# Mutating a minibinder against a carboxypeptidase-like regulatory domain

A methionine projects from a strand of the target, a carboxypeptidase-like regulatory domain-containing protein from Sanguibacteroides justesenii. It belongs to a hydrophobic patch bordered by acidic and polar loops, which an 80-residue minibinder meets with helices 1 and 3.

Target sequence: MKKTILCCILLCSLLSTDANSTIFSTKPTLYTIMCAILNKTDNTPVEVATLTVKNKTQGGENKFTVNGGLFDLIFEAGTTLELTVEAVGYAAQKQTITITEDDVFIFYMQPE

Starting binder: NSSFSKMLSLLKFLKRFFTVFLNRRYKKEGISKDLTEDIDDDELIRLLEEYFKKHPRISKKMEGVFTLFKELVKEKKEAQ

The two are predicted to dock like this:
């Protein structure tokens, strides 16, 4: 079983009806960031973490529990996110990223 | 052996991580492959090396975990 947490903040789809014969779709381009949360010292997965996703482009803040050290972020191209990862026994980590393509992001968590 | 069991667990985690990663990249590139976690370890390493050779930006991001994966595969072979 994949333990993938999908964080998706989709803007209202501007999918117009097909009545606009010459207008290209305004569907947002979505990118996926495949994320892992690892112990910085031994590269083992952090089994339980709290992820806070602050969407600096669209607004809003959401918290998720990440189990098993893997999750996905799926967001519209150009979205800037402030990501905070917290786990018992680790220093909290905050990162700001802007979504420009499908990518990988690894959180290396410092044990305390 | 608890140490060997931990090594196998980490190897399984990384194998899942890399197979999901490659399948997504193949799908985006239109390549008709669908890897499973049952893939031979050395074949997965070969596919990853082939992919990273073509994609240096991603290769750099994943260098540490890929090195670890190769080391764990080697340790598994030596224990068998």

All structures and binding changes here are computational predictions, not laboratory measurements. Each variant is made from the running best and compared with it.

## 1. R24K

Predicted affinity rises with R24K, in helix 1. Lysine keeps the arginine's salt bridge to target D72 and also rests against target M34, so it may fit this junction of charged and nonpolar surface better. Elsewhere, binder F17 reaches target A36, and binder R57 hydrogen-bonds to the backbone of target D102. R24K is carried forward.

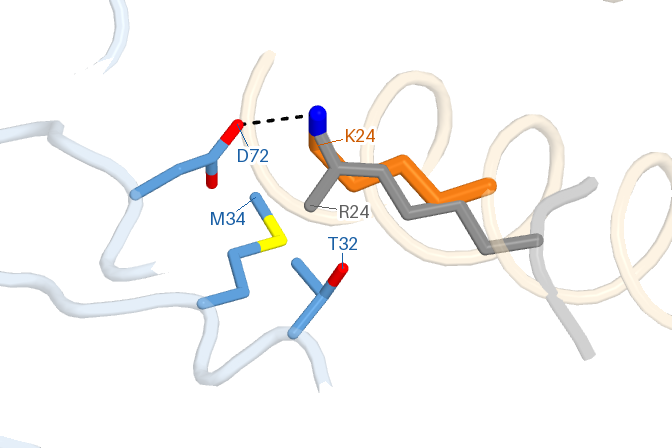
R24K, with the old side chain in gray, the new one in orange and target T32, M34 and D72 in blue. In every panel, a dashed line is a polar contact in that particular model; a bond that most other predictions lack is treated as absent in the text.

## 2. L10H

L10H, in helix 1, leaves computed binding about the same. Leucine only grazes the target's D42–P45 loop, whereas histidine lies against N43 and T44 and hydrogen-bonds to the N43 backbone. The added contacts bring no clear benefit, and the running best stands.

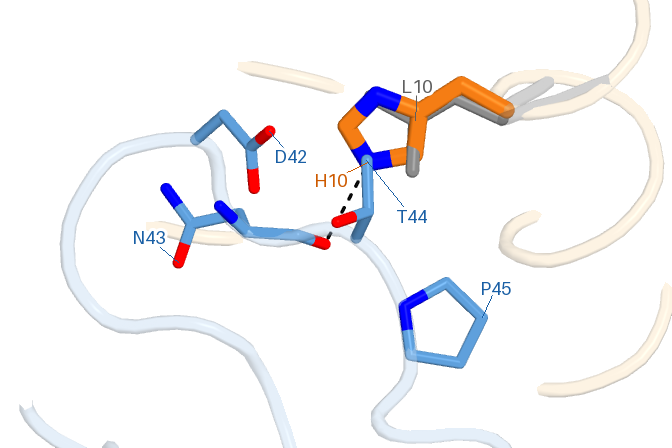
L10H beside target D42, N43, T44 and P45.

## 3. L10H and V20I

Together, L10H and V20I are predicted to stabilize the complex. Histidine again engages target N43 and T44, although binder R57 loses its backbone hydrogen bond. Isoleucine, further along helix 1, touches target M34 as valine does, perhaps covering it more fully. Since L10H alone is neutral, the gain appears to need V20I, by itself or with the histidine. Both are kept.

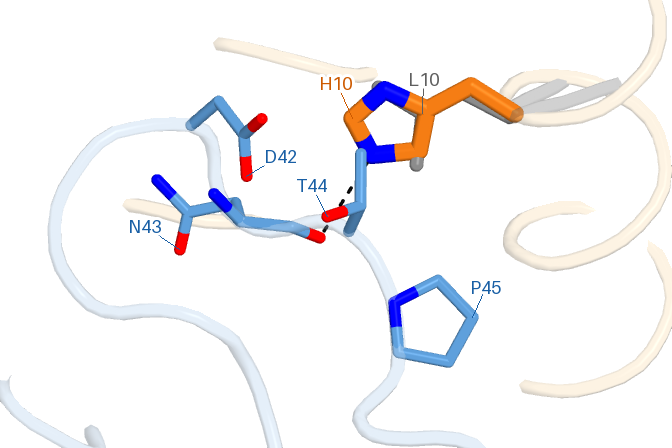
L10H with the target loop from D42 to P45.

## 4. I58Y and M62L

Computed binding goes up with I58Y and M62L in helix 3. Isoleucine scarcely reaches target D103 and V104; tyrosine lies against both and hydrogen-bonds to the target's D102 backbone. Leucine preserves methionine's contact with target V104. Binder R16 now meets target L70, and binder R57 regains its backbone bond. The mutations' contributions cannot be separated, and both join the running best.

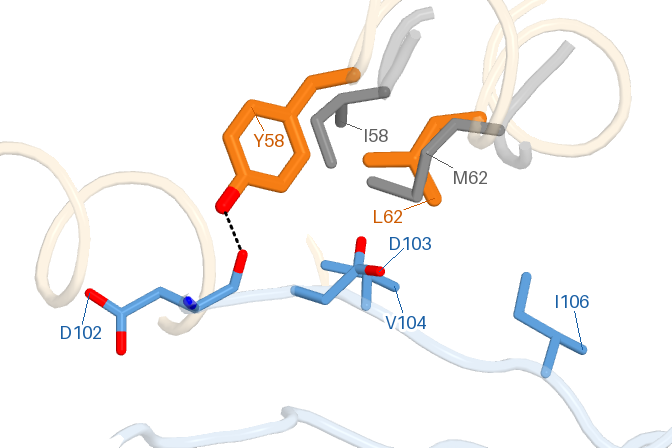
I58Y and M62L near target D102, D103, V104 and I106.

## 5. F13W and R57H

With F13W and R57H, predicted affinity holds roughly steady, and neither is retained. In helix 1, tryptophan keeps phenylalanine's contacts with target L38, P45 and L70 and hydrogen-bonds to the target's G68 backbone. In helix 3, histidine trades arginine's salt bridges to target E101 and D103 for a hydrogen bond to D103. Gains and losses may cancel.

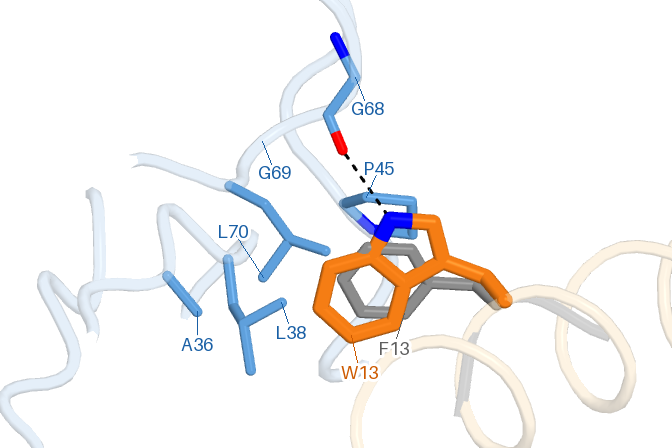
F13W among target L38, P45, G68 and L70.

## 6. H10Q and F17W

Predicted affinity falls sharply with H10Q and F17W. Glutamine hydrogen-bonds to the target backbone at D42 and N43 but lacks histidine's close fit against that loop. Tryptophan keeps phenylalanine's contacts with target M34, A36 and L70 and adds I106, while binder R16 and K24 lose nonpolar contacts. The larger ring may disturb its helix 1 neighbours, but either mutation could be responsible. Both are dropped.

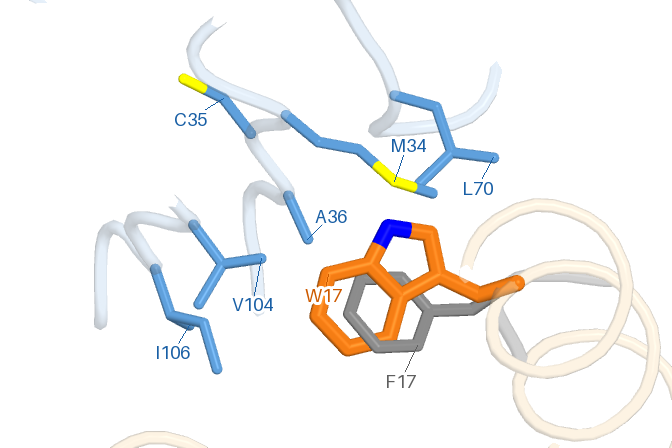
F17W facing target M34, A36, L70 and I106.

## 7. R25Q and S32P

R25Q and S32P make little difference to computed binding and are not kept. The helix 1 arginine only brushes target D102, and glutamine has no lasting contact. Binder position 32, in a loop, engages the target as neither serine nor proline.

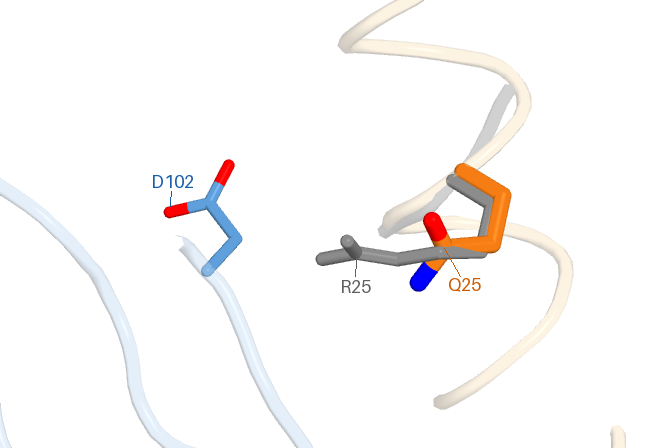
R25Q near target D102.

## 8. T19V

T19V leaves predicted affinity essentially unchanged. Neither side chain at this helix 1 position holds a contact with the target, which probably explains why exchanging a hydroxyl for a methyl matters so little. Threonine stays.

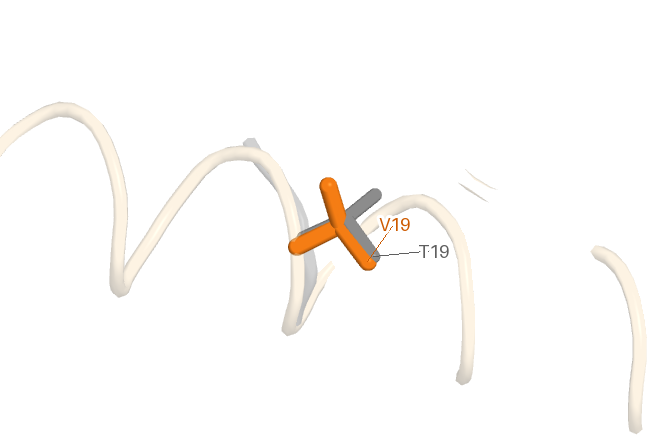
T19V, with no target residue close enough to be drawn.

## 9. L68Y

L68Y, in helix 3, is predicted to destabilize the complex. Tyrosine touches target N43 as leucine does and adds a hydrogen bond to the target's D42 backbone, so the contacts do not explain the loss. The running best keeps leucine.

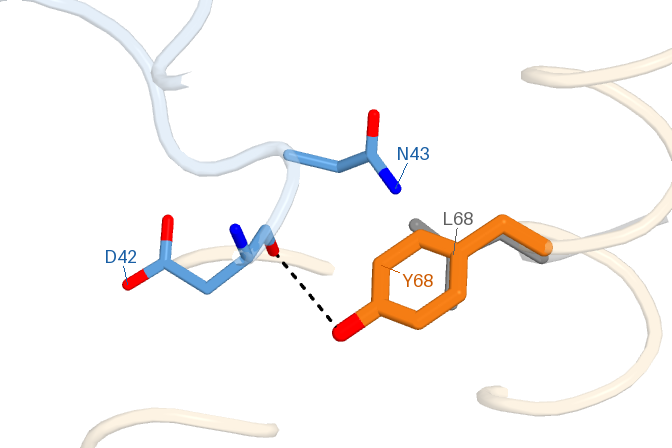
L68Y beside target D42 and N43.

## 10. R16G and F21L

Computed binding goes down with R16G and F21L in helix 1, and both are discarded. Glycine removes arginine's contact with target L70. Phenylalanine spans target M34 and V104, whereas the smaller leucine reaches only M34. Thinner coverage of the hydrophobic patch is a plausible cause.

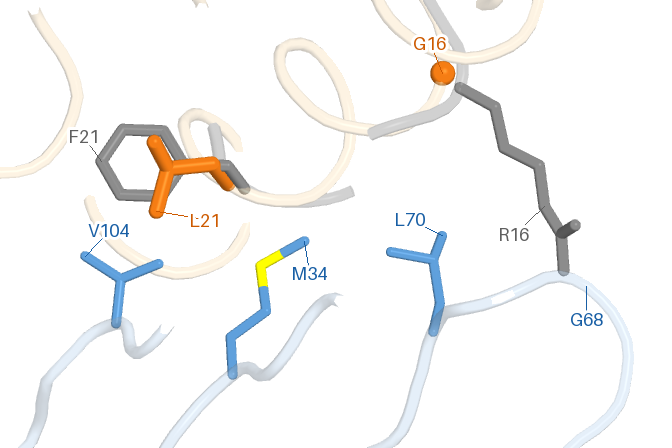
F21L and R16G with target M34, G68, L70 and V104.

## 11. F13G and R16Y

F13G with R16Y is predicted to destabilize the complex severely. Glycine vacates the ring's place against target L38, P45 and L70, and tyrosine fails to replace arginine on L70. The binder shifts, and its H10 loses the hydrogen bond to target N43. The missing ring is a likely cause, though it is not isolated here. Neither mutation is kept.

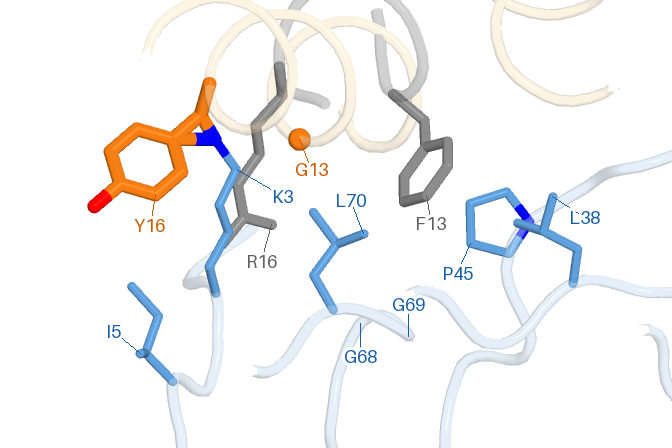
F13G and R16Y near target L38, P45, G68, G69 and L70.

## 12. R16G and Y58F

Computed binding stays level with R16G and Y58F, so the running best is unchanged. Glycine again gives up target L70. Phenylalanine stays against target D103 and V104 but lacks tyrosine's hydrogen bond to the D102 backbone. Both lost interactions appear dispensable, which points to F21L as the main liability in variant 10.

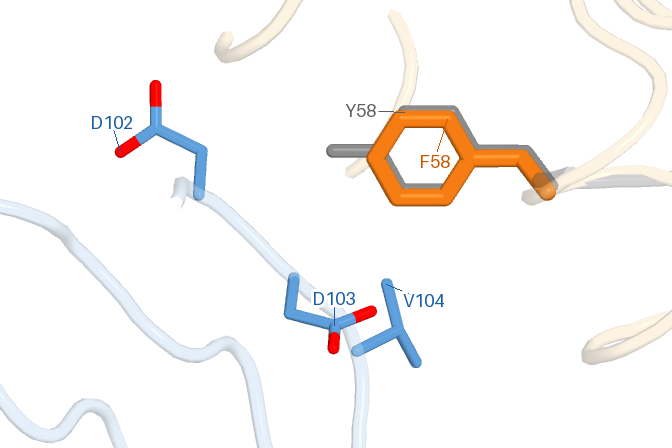
Y58F beside target D102, D103 and V104.

## 13. F21W and K61T

With F21W and K61T, computed binding goes down steeply. Tryptophan retains target M34 but loses V104. In helix 3, threonine touches target V104 but cannot reproduce lysine's salt bridge to target D103, and the binder settles into a different position. Extra bulk, lost charge or both could be responsible, and the pair is rejected.

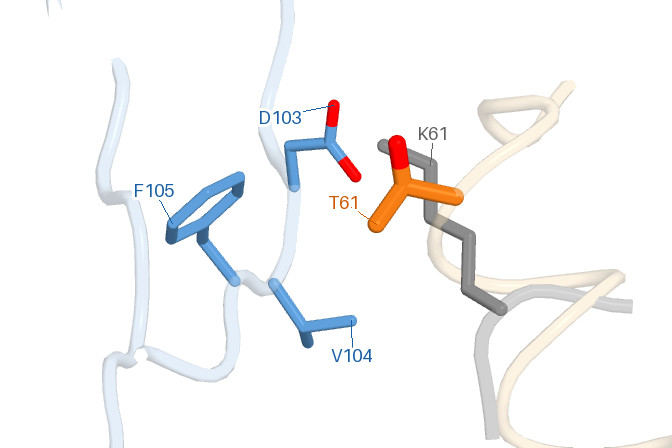
K61T with target D103, V104 and F105.

## 14. F13Y and R25Q

Predicted affinity falls with F13Y and R25Q, and neither is adopted. Tyrosine keeps the ring's contacts with target L38, P45 and L70 and hydrogen-bonds to the target's G69 backbone. R25Q, again without a lasting contact, is tolerated in variant 7, so F13Y is the likelier cause. Its new bond may not repay the cost of stripping water from the hydroxyl.

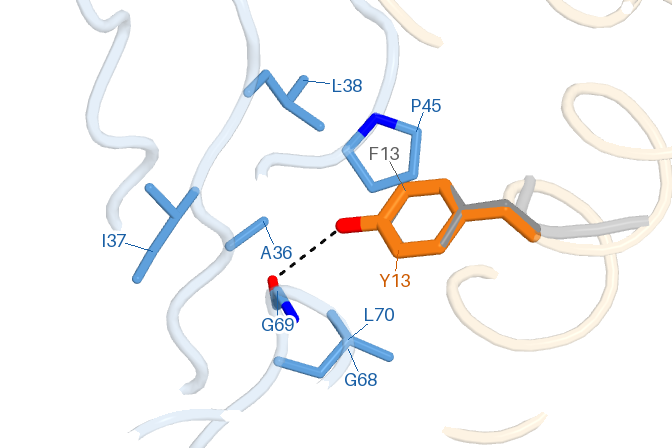
F13Y among target L38, P45, G69 and L70.

## 15. F17Q and K28Y

F17Q and K28Y are predicted to destabilize the complex greatly and are set aside. The binder cannot be placed reliably, so its new contacts are unknown. In the running best, binder F17 covers target M34, A36 and L70, and binder K28 forms a salt bridge with target D102. Losing either the ring or the charge could undermine helix 1's hold.

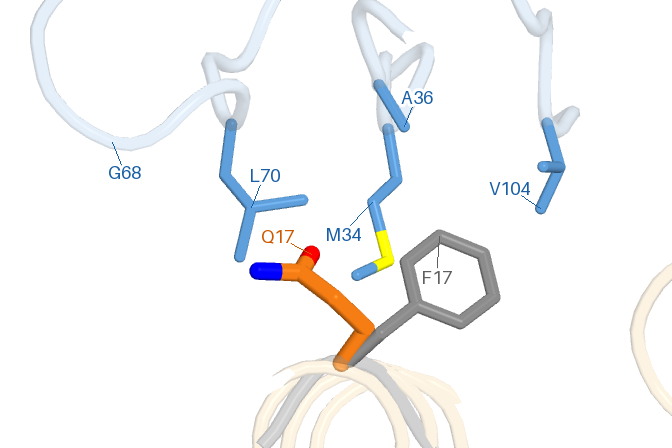
F17Q laid onto the earlier design's pose, near target M34, A36 and L70.

## 16. K24M

Computed binding goes down with K24M. Methionine lies against target T32 and M34 but forfeits the salt bridge to target D72. Taken with variant 1, this suggests that lysine does best because it supplies both the charge pairing and the M34 contact. Lysine remains.

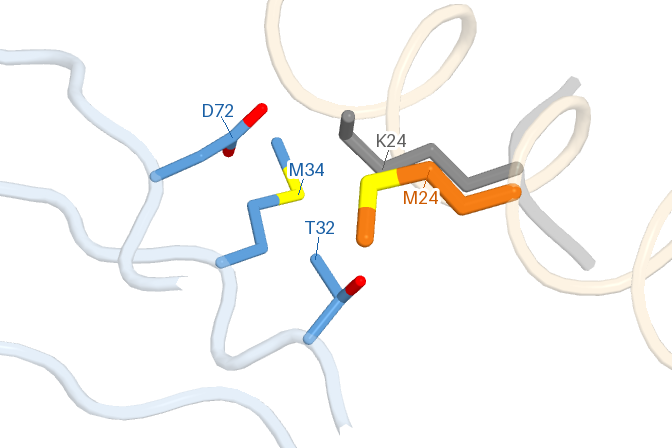
K24M beside target T32, M34 and D72.

## 17. V65F and L68F

When V65F and L68F enter helix 3, predicted affinity falls. Binder F65 adds target L38 to valine's contact with target I106, and binder F68 meets target N43 as leucine does. These contacts offer no clear reason for the decline. Both mutations are dropped.

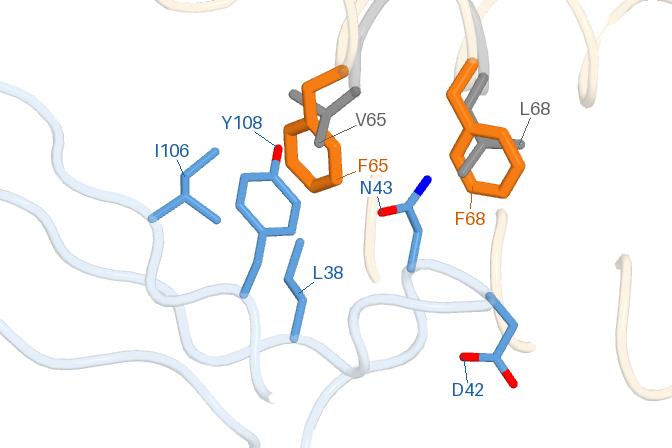
V65F and L68F near target L38, N43, I106 and Y108.

## 18. S5A

S5A has no appreciable effect on computed binding. Neither serine nor alanine, near the start of helix 1, makes a persistent contact with the target, and the running best stands.

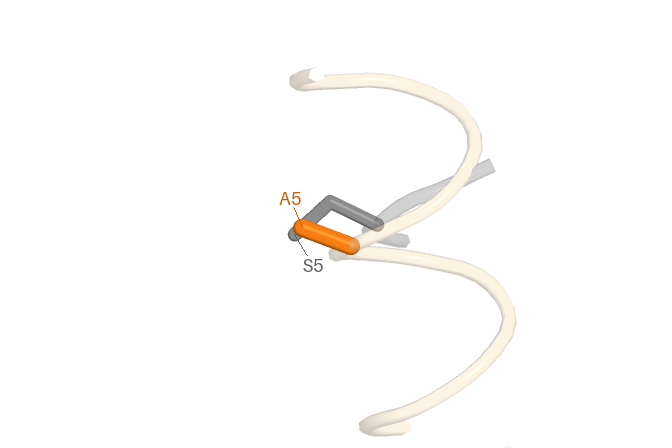
S5A, with no target residue near enough to show.

## 19. F13I and K28R

With F13I and K28R, predicted affinity falls a long way. Isoleucine meets target P45, G68 and L70 but loses L38, and binder H10 lets go of target N43. Arginine preserves the salt bridge to target D102 without lysine's close packing. A branched side chain may be a poor substitute for the flat ring, although K28R could contribute. Neither is kept.

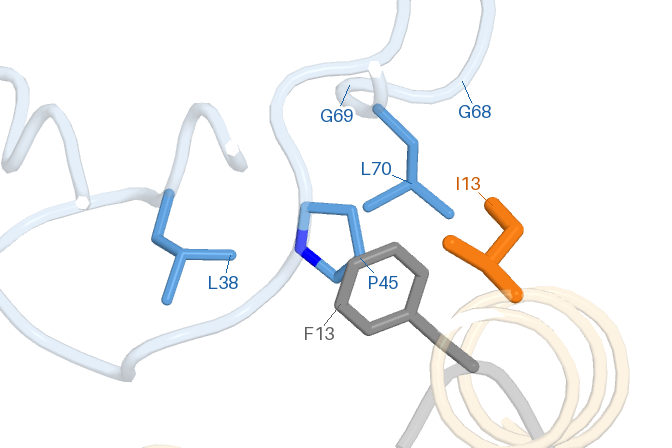
F13I among target L38, P45, G68 and L70.

## The final design and what the target wants

The overall best is variant 4, carrying L10H, V20I, R24K, I58Y and M62L. Its predicted affinity is far above that of the start, and its interface is modelled with confidence.

Final binder: NSSFSKMLSHLKFLKRFFTIFLNKRYKKEGISKDLTEDIDDDELIRLLEEYFKKHPRYSKKLEGVFTLFKELVKEKKEAQ

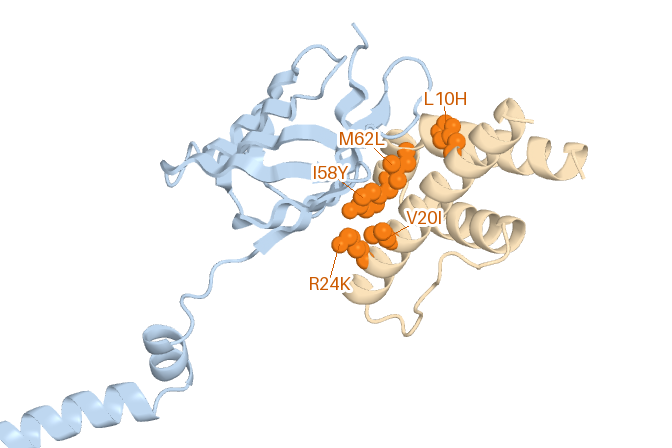
The final complex, with the target in pale blue, the binder in pale orange and side chains that differ from the start as orange spheres.

The predictions favor a hydrophobic face on helix 1, with binder F13 over target L38, P45 and L70, and binder F17, I20 and F21 around target M34. Phenylalanine is the best-supported choice at binder positions 13, 17 and 21, although all replacements there come paired with other mutations and tryptophan appears tolerated at 13.

Around this core they favor positive charges: binder K24 with target D72, binder K28 with target D102, and binder K61 with target D103. Only position 24 is tested alone, and the charge of binder R57 may be replaceable. Binder H10 lines the target's N43 loop, while an aromatic ring at binder position 58 and leucine at 62 cover target V104.

The predictions disfavor small, branched or hydroxyl-bearing side chains at binder position 13, departures from phenylalanine at 17 or 21, loss of charge at 24, and aromatic bulk at 68 and possibly 65. An extra hydrogen bond to the target backbone is, by itself, no assurance of better computed binding.